Q: A phenylalanine on a helix, with hydrophobic and charged residues nearby, marks this site on a bacterial DUF2493 domain-containing protein. How should I read the results for an 81-residue minibinder against it?

Target: MPARVIVAGSRSFNDGAHLAWSLDRLLARLDQETIILSGGARGADTLGERYAVDRGLSLMREPADWDRYGRAAGMIRNQHMSFLASHLVAFWDGTSPGTRAMIEIARNDRLQVRVVPT

Starting binder: QQFRLGLSFILAFGDLVEDPEEFAKRLEEFFKRAENLNFDDYMAKVDEFLEDVPDPDYREAMRKLFKAYYERQEELKARRQ

Co-folded model of the target and the binder:
């Protein structure tokens, strides 16, 4: 069974080298085929997508449907990803509320969570 | 304490339902009755639960979430064996 790793973080996160270094270390230790899950937002989500492309990994995108669900769209999307995933890697500055919510959902669902301080 | 059953669904949909407390109670009853069902019987119960959700967009979103939850629980059971 492949590992399904959510890559999330703030929309302002732009350090692709830091993200790639962090994910390379995690994936080297998983001893599993890996699928990257992305919420499709700017910042960490987008950099995680680029990482998947650059490394030839499978990528699943789950963008939020803001038009249909308004303010709830992000939480609906995050909860769906959490049910699909085994791991979360979050690039978090300690303040972004969207990233905090993703972390809380993943912990509630007992995913393996790695928070990378930014 | 014991009211964490269905928390994931309440976090996702609590602002979209007319009565979140009633929704939470219906969820608890649903998961009790849906315990140990196979996929087809589980999804039939999901569709029955969703009859009270008139908006087709919300119904679709909830259905996808119920399906993902079932698949996750089945994966977790398989790992224990």
């Amino acid at each position: 069974m492949p590992a399904r790793v959510i890559v999330a973080g703030s929309r302002s996160f732009n350090d692709g080298a830091h993200l790639a270094w962090s994910l390379d270390r995690l994936l080297a230790r998983l001893d599993q085929e890996t699928i990257i899950l992305s919420g499709g937002a700017r910042g960490a989500d987008t950099l995680g997508e680029r990482y998947a492309v650059d490394r030839g990994l499978s990528l699943m995108r789950e963008p939020a449907d803001w038009d249909r669900y308004g303010r709830a769209a992000g939480m609906i999307r995050n909860q769906h990803m959490s049910f699909l995933a085994s791991h979360l890697v979050a690039f978090w500055d300690g303040t972004s509320p969207g990233t905090r919510a993703m972390i809380e959902i993943a912990r509630n669902d007992r995913l393996q969570v790695r928070v990378v301080p930014t | 304490q014991q009211f964490r059953l269905g928390l994931s669904f309440i976090l996702a949909f609590g602002d979209l339902v007319e009565d979140p407390e009633e929704f939470a109670k219906r969820l608890e009853e649903f998961f009790k009755r849906a315990e140990n069902l196979n996929f087809d019987d589980y999804m039939a119960k999901v569709d029955e639960f969703l009859e009270d959700v008139p908006d087709p967009d919300y119904r679709e979103a909830m259905r996808k979430l119920f399906k993902a939850y079932y698949e996750r629980q089945e994966e977790l059971k398989a790992r224990r064996q």

A: Every structure and outcome here is a computational prediction, with no laboratory measurement behind it. That phenylalanine is target F83, and the binder meets the site mainly through helices 1 and 4. Each mutant is compared with the parent sequence, the best design so far.

Q: What does D57N do in binder helix 4?

A: It is predicted to be neutral, so the parent stays. N57 still lies against target R68 and Y69, and a hydrogen bond replaces the salt bridge to R68. The charge seems dispensable here.

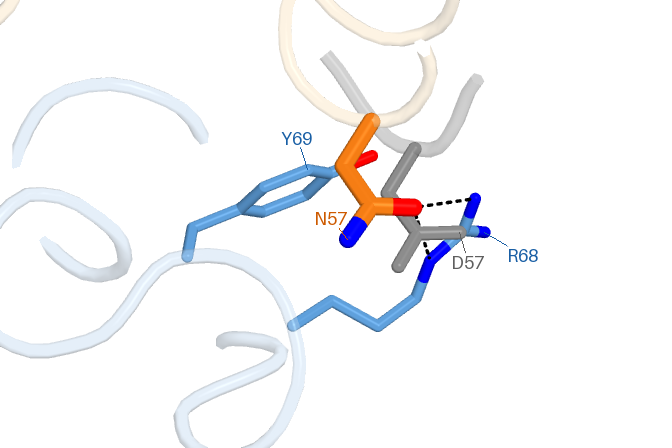
D57N beside target R68 and Y69, with the old side chain gray, the new one orange and target residues blue. Dashes in these pictures mark polar contacts in a single prediction; some don't hold up in repeat predictions, and the text doesn't count them.

Q: What about R4E+K64L?

A: Predicted affinity is higher, and this becomes the parent. Binder position 4, previously without a steady partner, forms a salt bridge with target R110. L64 settles against target H80, which the lysine only grazed. Charge pairing and hydrophobic packing could both contribute.

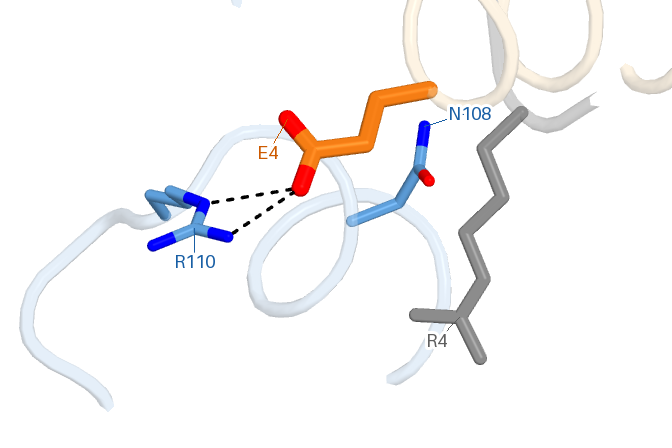
R4E near target N108 and R110, with the old binder overlaid on the new pose.

Q: And L16V, in the loop after helix 1?

A: It is predicted to be beneficial and is carried forward. Leucine touched target A72, while valine also reaches R71. Hydrogen bonds appear from binder D15's backbone to target R71 and from binder Y58 to target Y69's backbone, suggesting that the shorter side chain lets this region sit closer.

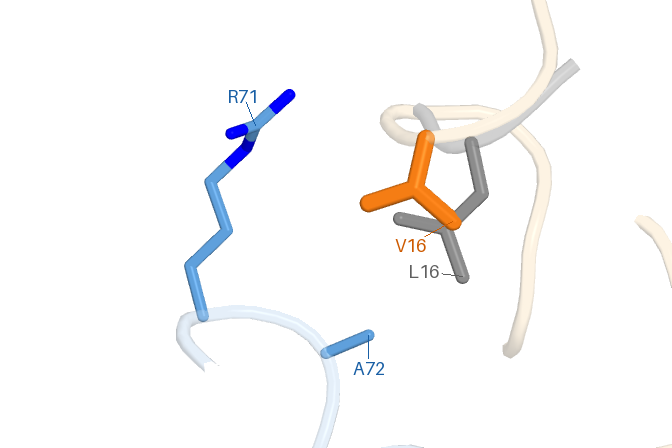
L16V with target R71 and A72.

Q: How does D15M+Y58E fare?

A: The predicted effect is strongly negative, and it is dropped. No reliable binding pose emerges. Both residues made those new hydrogen bonds, and glutamate also removes the ring that rested on target Y69, but either mutation could be responsible.

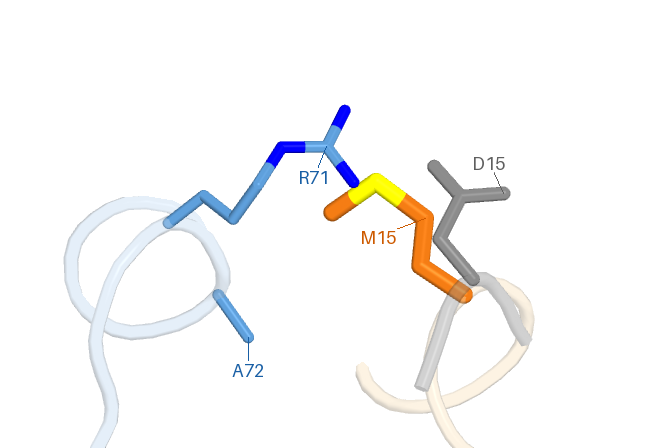
D15M near target R71 and A72.

Q: What happens with S8R+D57Y?

A: This is predicted to impair binding severely, so the parent stands. The binder cannot be placed with confidence. Its small S8 had hydrogen-bonded to target N108 and D109, and its D57 had paired with target R68. Added bulk at either position might disturb the fit.

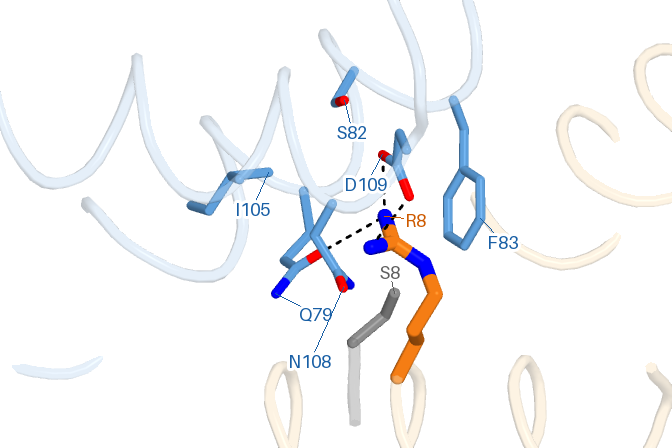
S8R among target Q79, F83, N108 and D109.

Q: And E60D, in helix 4?

A: It is predicted to improve binding and joins the parent sequence. Both acids form a salt bridge with target R68, so the contacts don't explain the gain. The shorter aspartate may hold its charge in place with less flexibility.

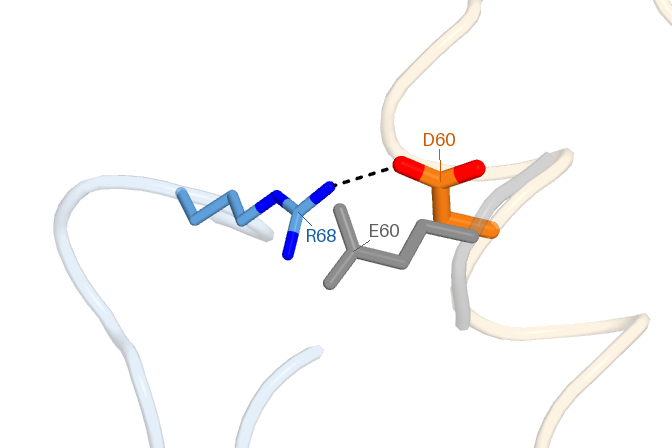
E60D with target R68.

Q: What follows from Y58F+A61Q?

A: Predicted affinity is much lower, and neither is kept. The pose becomes uncertain. Phenylalanine lacks the hydroxyl that bonded to target Y69's backbone, and glutamine may crowd the space where alanine met target Y69 and I76.

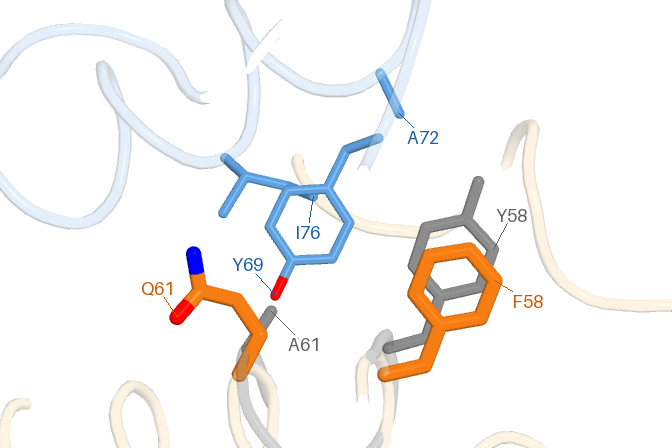
Y58F+A61Q with target Y69, A72 and I76.

Q: What about D52G+R72K?

A: The pair is predicted to be neutral, leaving the parent unchanged. Binder position 52, in helix 3, has no stable contact either way. K72, like the arginine, lies on target F83 and bonds to the target backbone, now at S82 and A85 instead of A85 and D109. Either long basic side chain appears to serve.

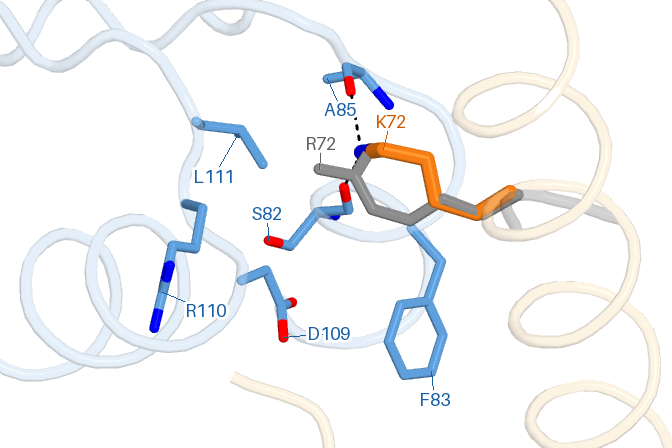
R72K with target S82, F83, A85 and D109.

Q: And Q1I+F13Y?

A: It is predicted to be strongly deleterious and is set aside. Binder position 1 loses only a glancing contact with target R110, and Y13 still touches target I76. However, binder S8 loses its packing on target Q79 and F83 and its bond to N108. The added hydroxyl may displace helix 1, though it isn't tested alone.

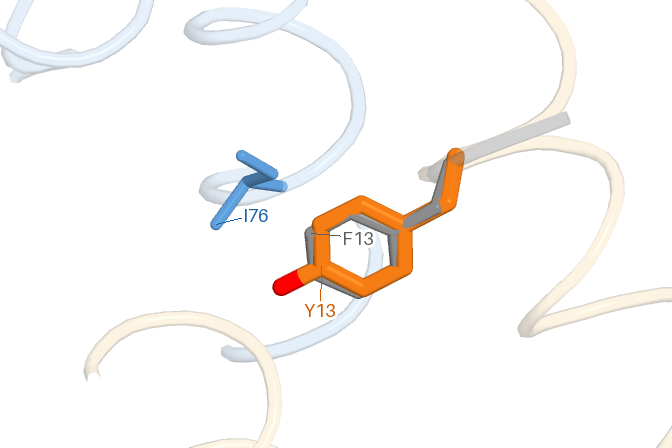
F13Y with target I76.

Q: How does S8K+A12V compare?

A: The predicted effect is positive, giving a new parent. Lysine keeps serine's packing on target Q79 and F83 and adds a salt bridge to D109. Alanine touched only target I76, whereas valine spans M75, I76 and Q79, plausibly filling a hydrophobic patch. The credit can't be divided. Position 8 evidently accepts a long side chain, so length alone doesn't explain the mutant containing S8R.

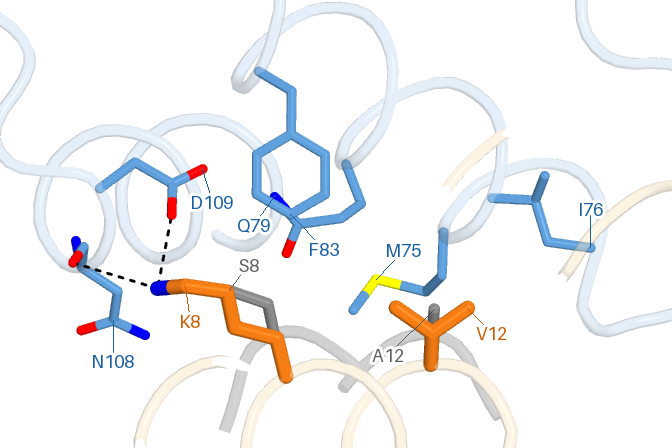
S8K+A12V with target M75, I76, Q79, F83 and D109.

Q: What does D60R+E75Q do?

A: Predicted affinity falls sharply, and the parent is retained. R60 puts a positive charge beside target R68, likely turning attraction into repulsion. Binder position 75 also loses a salt bridge with target R4 and merely brushes target M1.

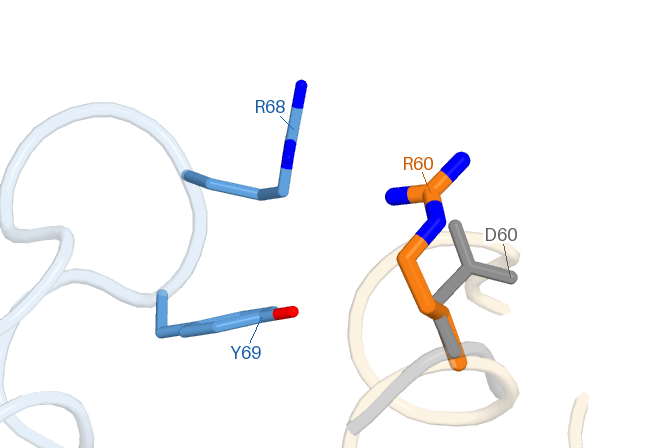
D60R beside target R68 and Y69.

Q: And V12T+L64K?

A: Together they are predicted to impair binding greatly and are discarded. Threonine still touches target M75 and I76 but loses Q79, and brings a hydroxyl to a hydrophobic surface. The restored lysine hardly reaches target H80, where leucine packed. Both mutations reduce nonpolar contact, a likely cause.

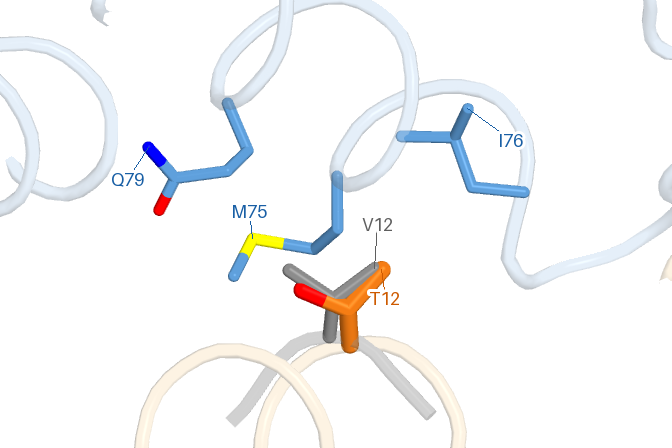
V12T with target M75, I76 and Q79.

Q: What about V16A+Y58W?

A: The predicted effect is heavily negative, so the parent stays. A16 loses hold of target R71 and A72. W58 touches target Y69 and A72 but lacks tyrosine's backbone hydrogen bond. Binder K8 and V12 also lose contacts, hinting that helix 1 loosens.

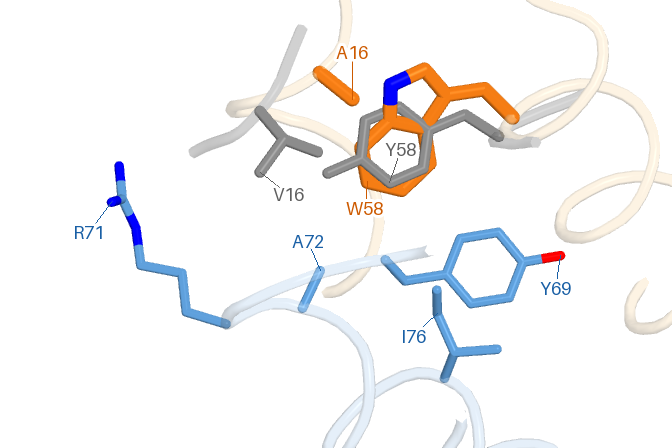
V16A+Y58W with target Y69, R71 and A72.

Q: How does L64I+L65N fare?

A: It is predicted to be highly deleterious and is not adopted. No dependable pose is found. Binder L64 rested on target H80, and L65 on Q79, H80 and F83. Polar asparagine probably suits that central position poorly, although isoleucine's different branching may also matter.

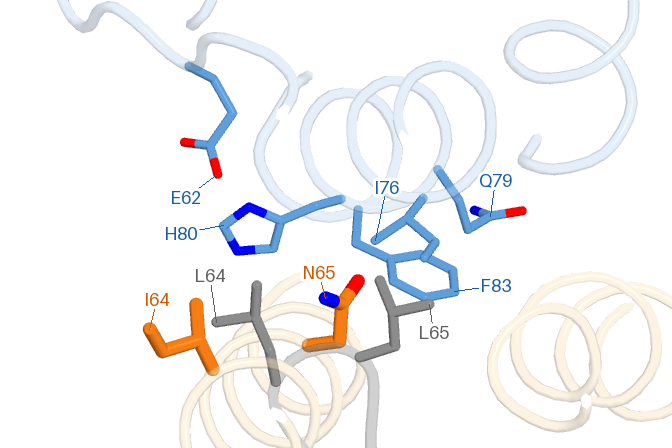
L64I+L65N with target Q79, H80 and F83.

Q: And V12Q?

A: Predicted affinity is far lower, and valine stays. Glutamine makes no lasting contact where valine covered target M75, I76 and Q79. The pose shifts, taking binder K8 off target Q79 and F83. This single mutation suggests that position 12 needs a compact, nonpolar side chain.

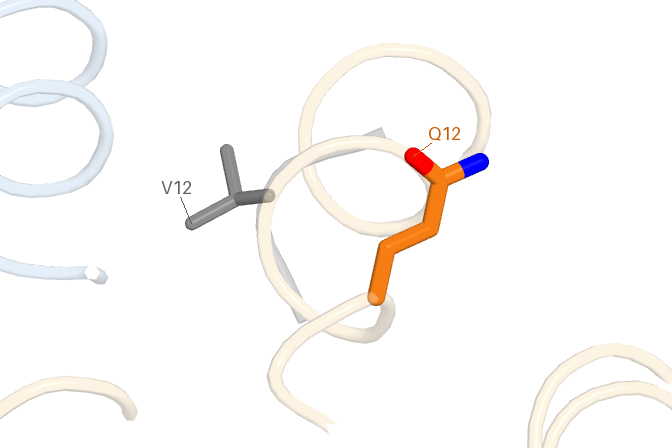
V12Q, with the old binder overlaid on the new pose.

Q: What happens with L11N+Y69N in the binder?

A: It is predicted to be beneficial and becomes the parent. Leucine only skimmed target M75, and N11 skims M75 and I105. Binder N69 touches target F83, as the tyrosine did. Some contacts vanish, including binder E75's salt bridge to target R4, so the contacts leave the gain unexplained.

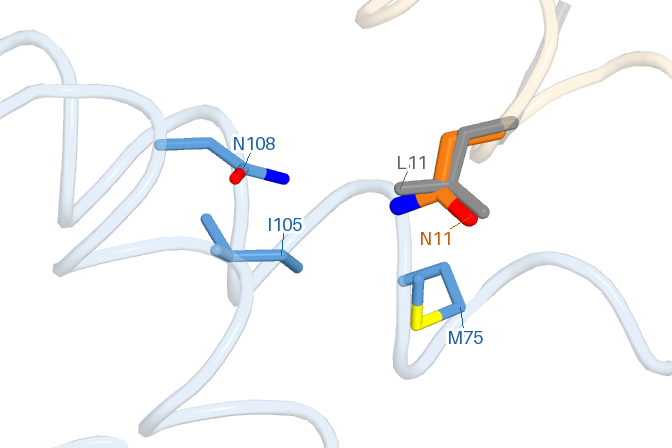
L11N near target M75, I105 and N108.

Q: And L5A+D57A?

A: The predicted effect is neutral, and the parent is kept. Binder position 5 has no steady contact before or after. A57 stays against target Y69 but loses R68, again suggesting that this salt bridge is optional.

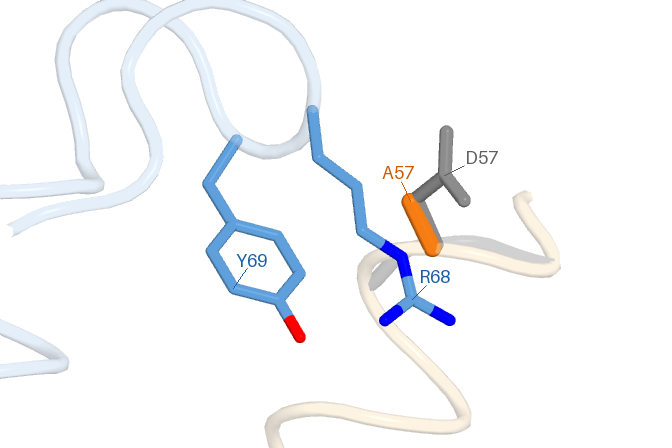
D57A with target R68 and Y69.

Q: Which design is best overall?

A: The one carrying R4E+S8K+L11N+A12V+L16V+E60D+K64L+Y69N. Its predicted affinity is far higher than the starting binder's, and its interface is modelled with confidence.

Final binder: QQFELGLKFINVFGDVVEDPEEFAKRLEEFFKRAENLNFDDYMAKVDEFLEDVPDPDYRDAMRLLFKANYERQEELKARRQ

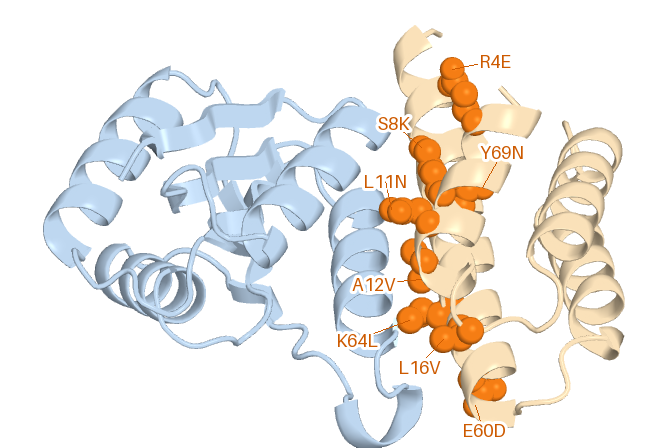
The final complex, with the target pale blue, the binder pale orange and side chains that differ from the start as orange spheres.

Q: What does this target want from a binder?

A: The predictions favor a close-fitting, largely nonpolar center. Binder V12 and F13 cover the patch around target I76, V16 meets R71 and A72, and L64 and L65 cover H80 and F83. Against target Y69, they favor a small residue at binder position 61 and tyrosine at 58, whose every replacement came in a much poorer mutant, though always with another mutation.

Around the edge, they favor complementary charges: binder E4 for target R110, K8 for D109, and D60 for R68. Binder position 72 takes arginine or lysine, and 57 tolerates asparagine or alanine.

They disfavor polar residues at binder position 12. Judging from paired mutations, they also disfavor a polar residue at 65, lysine at 64, extra bulk at 13 or 61, alanine at 16, and a positive charge at 60 facing target R68.